User: The target is an MPN domain-containing protein from Deinococcus, possibly just one domain of it.

Target sequence: MILRIPEVLWKELWSHAFRDAPRECVGLLAGNGNLVQAVYPLINVAHDPTRQYFADPQRLVRAMKVMQSEGMELLGIYHSHPNGPSVPSMTDVRNAEYDVPYLILNLRDAEVGAYLLPSKEQVDVQVA

Starting minibinder sequence: QEVDLSNPDEMVEAVKGLLDTNLRRTIGSARLIIRALKEKGGRWREASERLKELLPEYERIAQ

The predicted pose of the binder on its target:
């Protein structure tokens, strides 16, 4: 599986992640086929947001409705690890509810990994 | 295209609409929303319970 992300949207992901640090950020990737066409930043409302993420339900519903009205589908979900690796934690795996790639941005080392969860199958990300 | 999502009744209808339009792509979001609304309490917890009652039928269809 390959997920294609335009460079401008790729920069938006990192901008969001750095802006929210040391809190984990969370957001959605939308588009058609395997091409991301929009980024939907969400708000992390987890109890311990420096170590966990949990999307605000109002922002999540709004993003999903806009996505549908624009003729797009959910293609991925992203979150950041301000001081952790670009691999899914046990909590990430346990809490996974989506069958689209999870992108994990490691801010310290500027690395990203993408995975299907819970299997941890790696997904290839192409920035264009 | 904004709905008043500060209204629990509108939240329930919005989530139902998502599930009805594209079940496979929205069922994960619905599960997360149900958990989040339960934590908010009050009328949001009631909205969460209403969605939780609907979810099993959607899950059966999504299989």
């Amino acid at each position: 599986m390959i997920l294609r992300i335009p460079e401008v949207l790729w920069k938006e992901l990192w901008s969001h992640a750095f802006r929210d640090a040391p809190r984990e950020c969370v957001g959605l990737l939308a588009g058609n086929g395997n091409l991301v066409q929009a980024v939907y930043p969400l708000i992390n409302v987890a109890h311990d947001p420096t170590r966990q993420y949990f999307a605000d339900p109002q922002r999540l519903v709004r993003a999903m409705k806009v996505m549908q009205s624009e003729g797009m589908e959910l293609l991925g979900i992203y979150h950041s690890h301000p001081n952790g690796p670009s691999v899914p934690s046990m909590t990430d795996v346990r809490n996974a509810e989506y069958d689209v790639p999870y992108l994990i941005l490691n801010l310290r080392d500027a690395e990203v990994g993408a995975y299907l969860l819970p299997s941890k199958e790696q997904v290839d990300v192409q920035v264009a | 295209q904004e709905v008043d999502l500060s209204n629990p009744d509108e939240m329930v209808e919005a989530v139902k609409g998502l599930l009805d339009t594209n079940l496979r792509r929205t069922i994960g979001s619905a599960r997360l929303i149900i958990r989040a609304l339960k934590e908010k309490g009050g009328r949001w917890r009631e909205a969460s319970e209403r969605l939780k009652e609907l979810l099993p039928e959607y899950e059966r269809i999504a299989q």

Advisor: The complexes described here are computer models, so every binding outcome is a prediction rather than a measurement.

User: What does R31->L do, in the binder's second helix?

Advisor: It is predicted to impair binding. R31 lies against the target's loop residue E97 and forms a salt bridge with it. Leucine cannot pair with that negative charge, which may be why the mutant has no reliably modeled placement. The starting design stays.

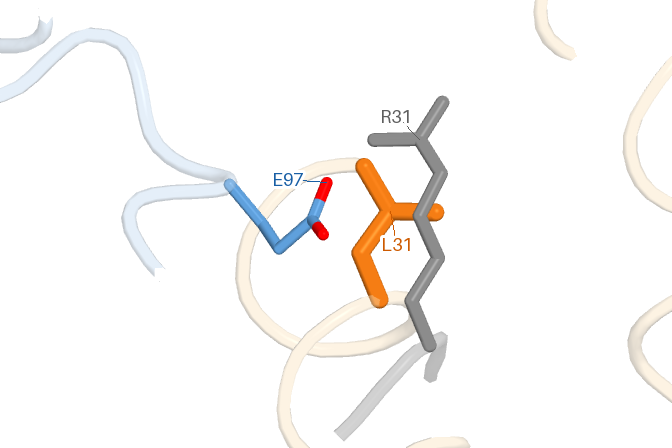
Binder mutation R31->L near target E97, with the old side chain gray, the new one orange and target residues blue. Here and below, any dashes link polar atoms that lie close in one sampled model; only those that persist from model to model count as bonds in the text.

User: What about G28->A, in the same helix?

Advisor: This is a far better predicted binder, and it becomes the best design so far. G28 only grazes target E97 and Y98, whereas alanine's methyl group rests against both. Elsewhere, binder M11 reaches target P57, and binder R35 gains a hydrogen bond to the backbone of target N95. Alanine probably fills a small gap, and it also favors a helix more than glycine does.

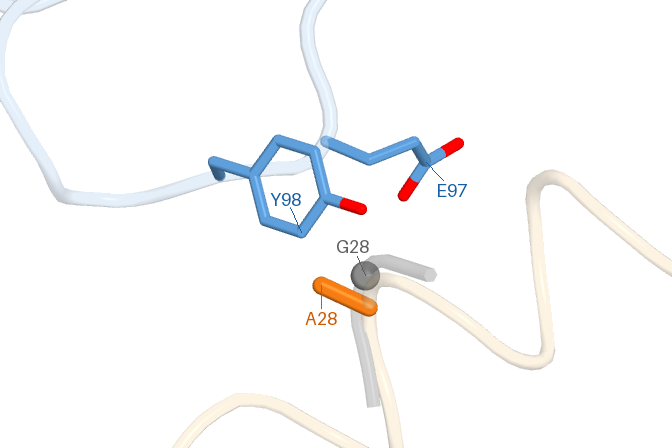
G28->A beside target E97 and Y98.

User: With A28 in place, the next step is S29->A, one residue along.

Advisor: Binding is predicted to weaken sharply, so S29 stays. Serine touches target M64 and Y98 and hydrogen-bonds to Y98. Alanine, lacking the hydroxyl, keeps only M64. Binder R35 gains contact with N95, but A28 loses E97 and R31 loses its salt bridge. The hydroxyl may help hold this stretch of helix against the target's loop.

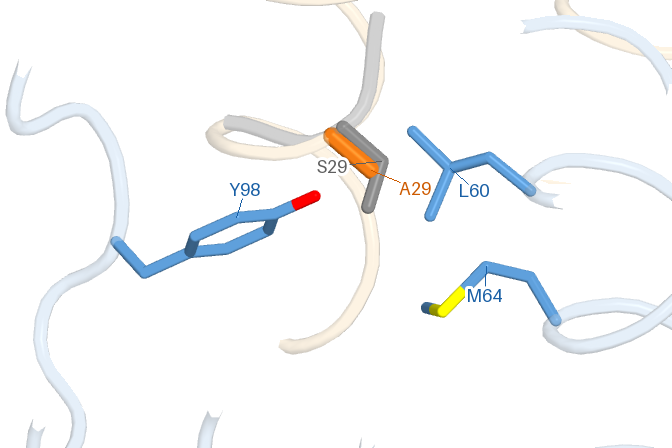
S29->A among target L60, M64 and Y98.

User: What happens with L18->W in the first helix, plus I33->V and A36->F in the second?

Advisor: Together they are predicted to impair binding severely, and none is kept. In the best design so far, L18 lies on target M64 and K65, I33 on P57, L60 and V61, and A36 on F54 and P57. The mutant cannot be placed with confidence. The new aromatic rings may crowd this largely hydrophobic surface while valine leaves a gap, but their effects cannot be separated.

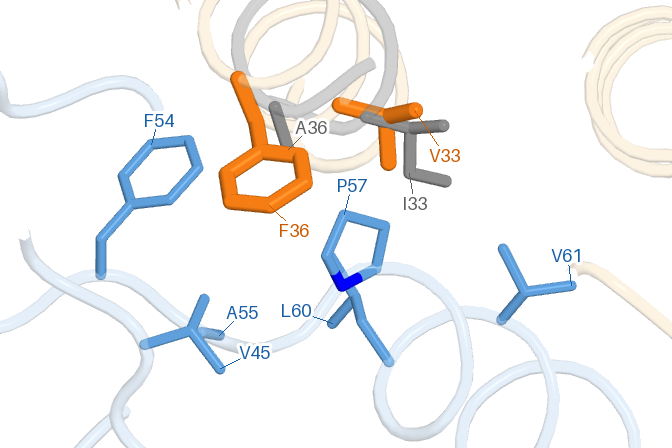
A36->F and I33->V near target F54, P57, L60 and V61.

User: And T26->M, early in the second helix?

Advisor: That gives a poorer predicted binder, so T26 stays. Threonine just brushes M64 on the target's helix, while the longer methionine settles against it, and binder E39 gains a hydrogen bond to target H47. These added contacts do not explain the decline.

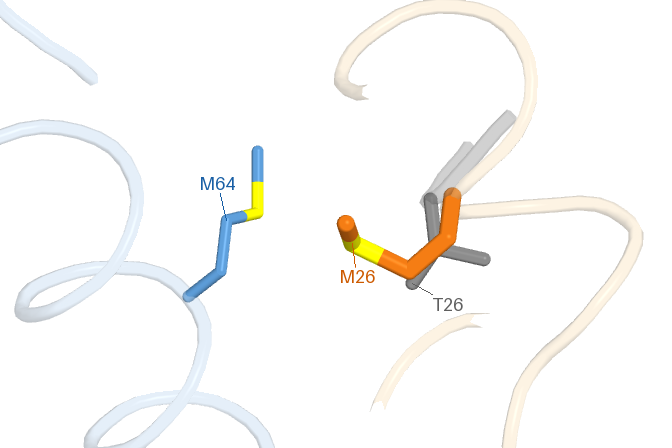
T26->M next to target M64.

User: How does R35->L fare, farther along that helix?

Advisor: Predicted binding is essentially unchanged, and the best design so far keeps R35. Arginine leans on target F54, hydrogen-bonds to the N95 backbone and forms a salt bridge with E97. Leucine retains only a faint touch on F54. Those polar contacts therefore seem dispensable here, or leucine compensates in a way the contacts do not show.

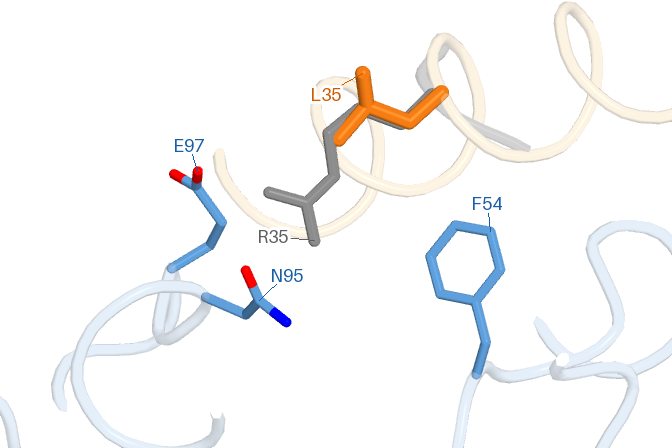
R35->L with target F54, N95 and E97.

User: What about L37->V, also in the second helix?

Advisor: It is predicted to weaken binding and is not kept. Both side chains touch target P57, though with valine, binder R35 loses its hydrogen bond to N95. That loss is a doubtful cause, since R35->L tolerates it. Valine is shorter and branches near the backbone, so it may fit this helical position less well.

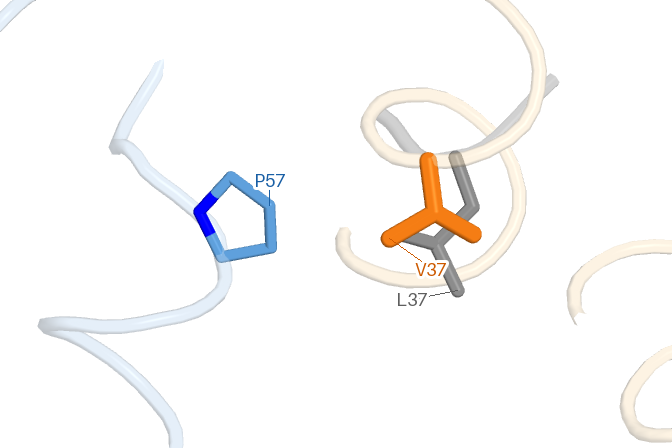
L37->V beside target P57.

User: This step combines L5->R and L23->I, both in binder loops, with R31->M.

Advisor: The result is a much poorer predicted binder with no dependable placement, and all three are dropped. L5 normally lies along target Q58, V61 and R62, so arginine there could bring like charges together. Methionine cannot make R31's salt bridge to E97. L23 has no consistent target contact to lose. The first two changes are plausible causes, but neither is tested alone.

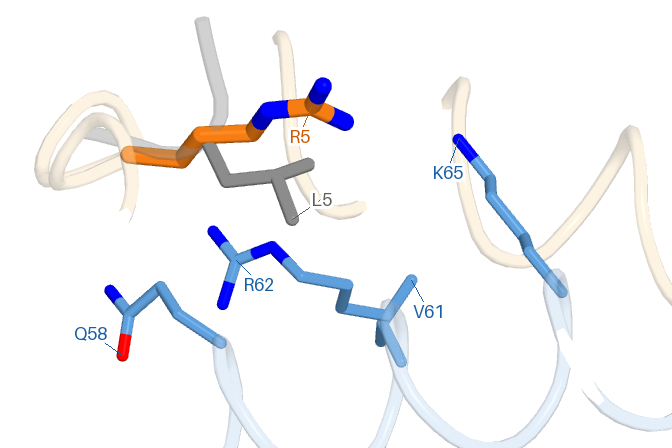
L5->R near target Q58, V61, R62 and K65.

User: What does S29->W do?

Advisor: It is predicted to impair binding greatly, so serine remains. Tryptophan still touches target M64 and Y98 and extends to L74 on a strand, but the hydrogen bond to Y98 disappears. Binder L32, I33 and E39 gain contacts, while M11 loses P57 and both A28 and R31 lose their close fit with E97. The bulky ring appears to shift the binder on the target.

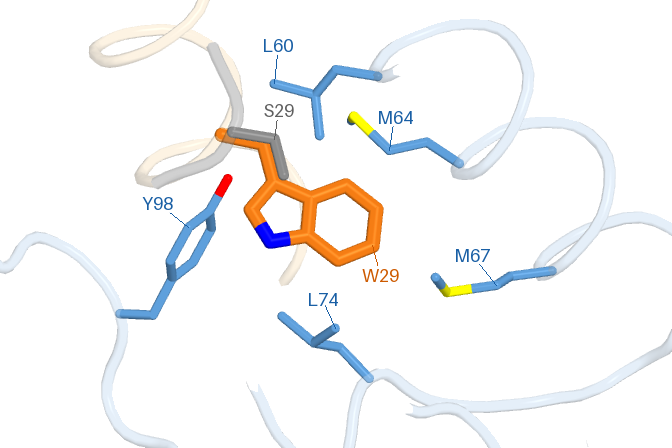
S29->W among target L60, M64, L74 and Y98.

User: How about R25->P, A28->L and L32->A, all in the second helix?

Advisor: Predicted binding is far weaker, and the set is discarded. R25 forms salt bridges with target E73 and D99, hydrogen-bonds to the L74 backbone and touches V100, whereas proline merely skims M64. Leucine at 28 meets D99 instead of E97 and Y98. Alanine at 32 keeps Y98 but trades leucine's fit against E97 for a backbone hydrogen bond. Despite new contacts from binder E39 and K40, R31 loses its salt bridge and I33 loses P57. The helix seems to sit differently, though no single mutation can be blamed.

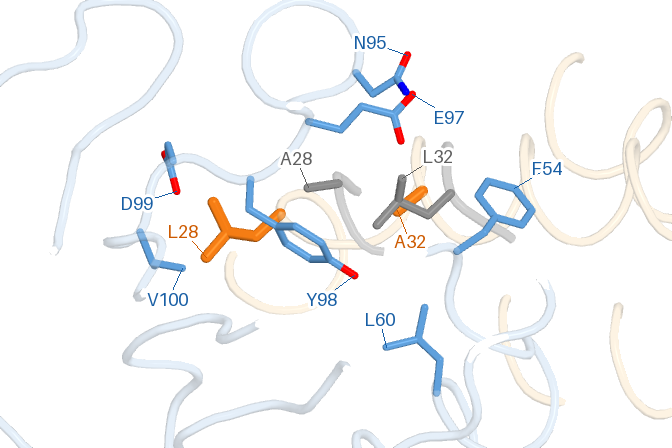
L32->A and A28->L near target E97, Y98 and D99.

User: And K40->A, later in that helix?

Advisor: This mutation is predicted to weaken binding substantially, so K40 stays. Lysine hardly reaches target P57, and alanine instead meets F54. Binder L18, L32 and R35 gain contacts, but S29 loses its hydrogen bond to Y98, and A28 and R31 no longer nestle against E97. K40's own slight contact does not explain the result, which may reflect this wider rearrangement.

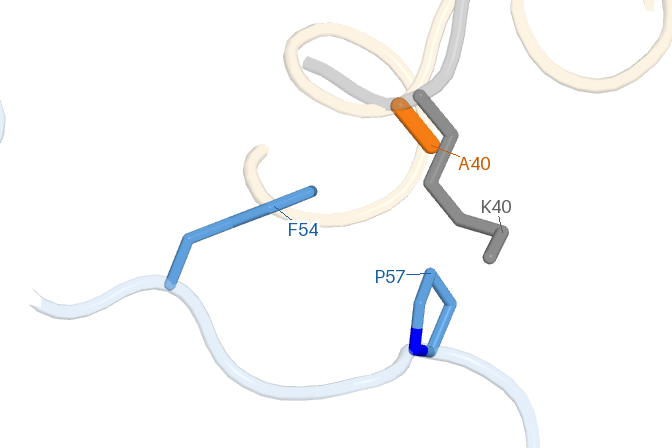
K40->A near target F54 and P57, with the old binder superimposed on the new pose.

User: What comes of A14->R in the first helix, with A28->L and L37->H in the second?

Advisor: They make a far poorer predicted binder, and none carries forward. Beforehand, A14 lightly touches target V61, A28 fits against E97 and Y98, and L37 rests on P57. Afterward, the model gives no trustworthy arrangement. Extra bulk at 14 and 28, or polarity beside the nonpolar P57, could each contribute.

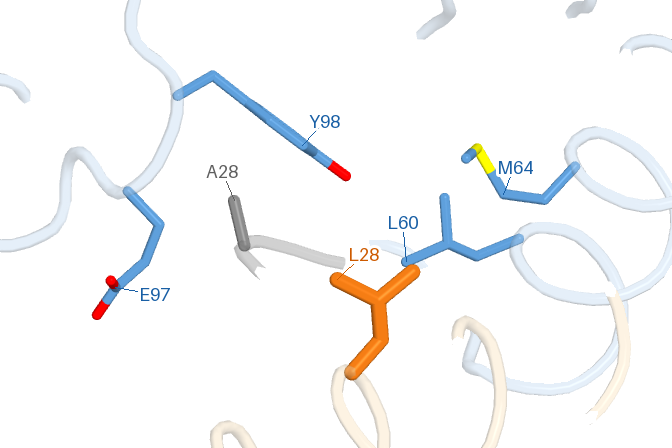
A28->L near target L60, M64, E97 and Y98, with the variant superimposed on the earlier design's pose.

User: What does the S29->H step show?

Advisor: Histidine is predicted to impair binding strongly, and S29 is retained. It preserves serine's contacts with target M64 and Y98, including the hydrogen bond, and adds L74, while binder K40 settles onto P57. The contacts alone do not account for this. Taken with alanine and tryptophan, it suggests that the position needs small size as well as a hydrogen bond.

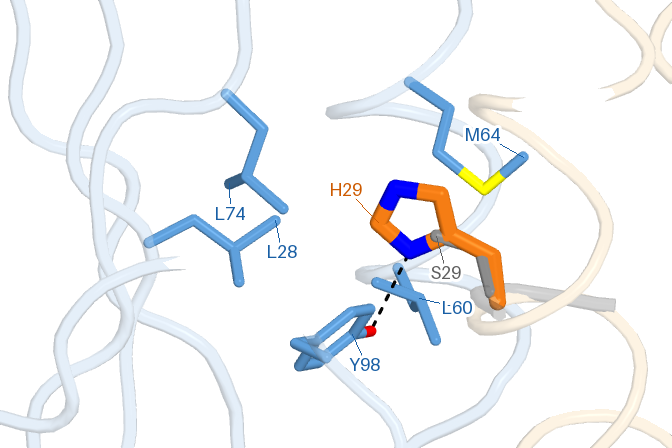
S29->H among target L60, M64, L74 and Y98.

User: What about R25->T, S29->D and I33->L together?

Advisor: Binding is predicted to weaken markedly, leaving the best design so far unchanged. Threonine touches target E73 but lacks R25's salt bridges and backbone hydrogen bond. Aspartate still meets M64 and hydrogen-bonds to Y98, and leucine keeps I33's partners. Binder L18, R35 and E39 gain contacts, but L5 loses R62, A28 loses E97 and R31 loses its salt bridge. A negative charge near the target's acidic loop may be unfavorable, although this step does not isolate it.

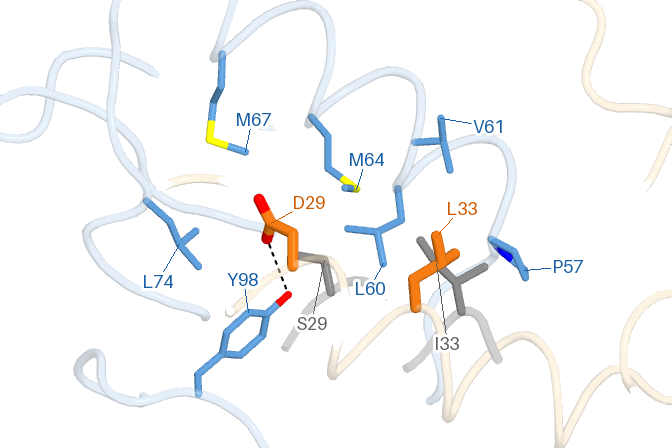
S29->D and I33->L near target P57, L60, V61, M64 and Y98.

User: How does R35->Q compare?

Advisor: It is a much poorer predicted binder, so R35 stays. Glutamine keeps the contact with target F54 but loses the N95 hydrogen bond and the E97 salt bridge. Leucine loses those too with little predicted effect, so the contacts do not explain the difference.

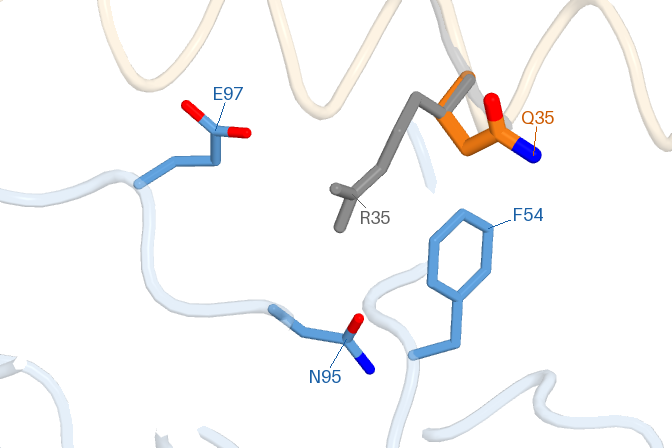
R35->Q with target F54, N95 and E97.

User: And R25->A, T26->M and R35->K together?

Advisor: This combination is predicted to improve binding and becomes the best design so far. Alanine gives up R25's polar contacts and lies against target L74. Methionine turns T26's glancing touch on M64 into a firm contact. Lysine keeps R35's salt bridge to E97 without its F54 and N95 contacts, and binder L32 now reaches L60.

T26->M alone is predicted to impair binding, so either its effect depends on its neighbors or the other mutations outweigh it. A smaller residue at 25 might let the helix settle closer, but no one mutation can take the credit.

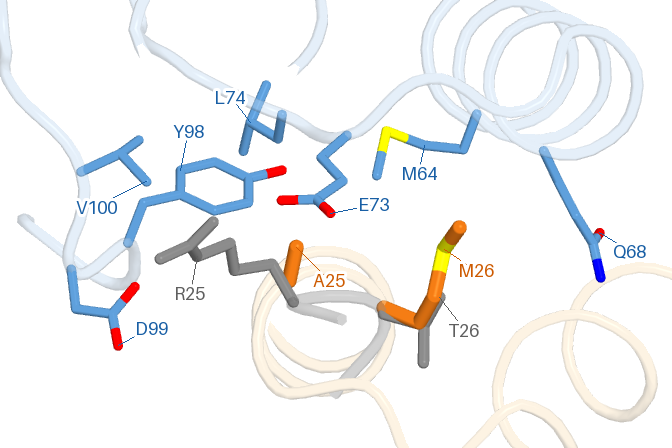
R25->A and T26->M near target M64, E73, L74 and D99.

User: Which design is best overall, and what does this target want from a binder?

Advisor: The best carries R25->A, T26->M, G28->A and R35->K. It is a far better predicted binder than the starting design, and its interface is modeled with confidence.

Final sequence: QEVDLSNPDEMVEAVKGLLDTNLRAMIASARLIIKALKEKGGRWREASERLKELLPEYERIAQ

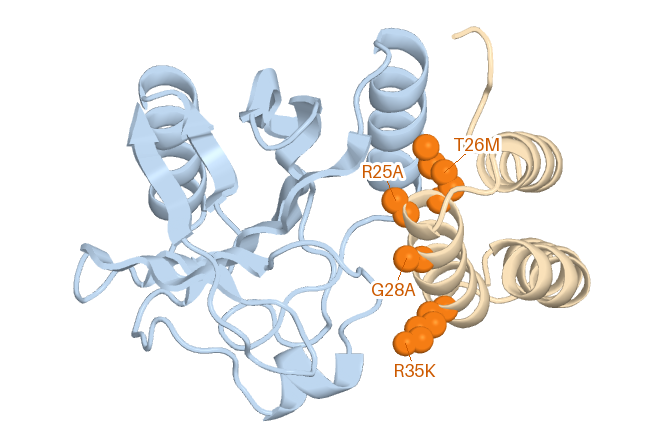
The final complex, with the target pale blue, the binder pale orange and side chains that differ from the start as orange spheres.

The predictions favor a close fit between the binder's second helix and target E97 and Y98. That means alanine rather than glycine at binder position 28, a small hydrogen-bonding serine at 29, and positively charged R31 paired with E97, with L32 alongside.

They also favor nonpolar side chains along the target's helix from P57 to K65, supplied by binder L5, M11, L18, I33, A36 and L37, although most of these are not tested singly. A25 against target L74, M26 against M64 and K35 paired with E97 are supported only as a set.

The predictions argue against alanine or large rings at 29, leucine at 31, glutamine at 35, valine at 37 and alanine at 40. Combinations that put bulky residues at 28 or 36 also fare badly. Extra contacts do not by themselves strengthen predicted binding, especially when they come at the expense of the fit around target E97 and Y98.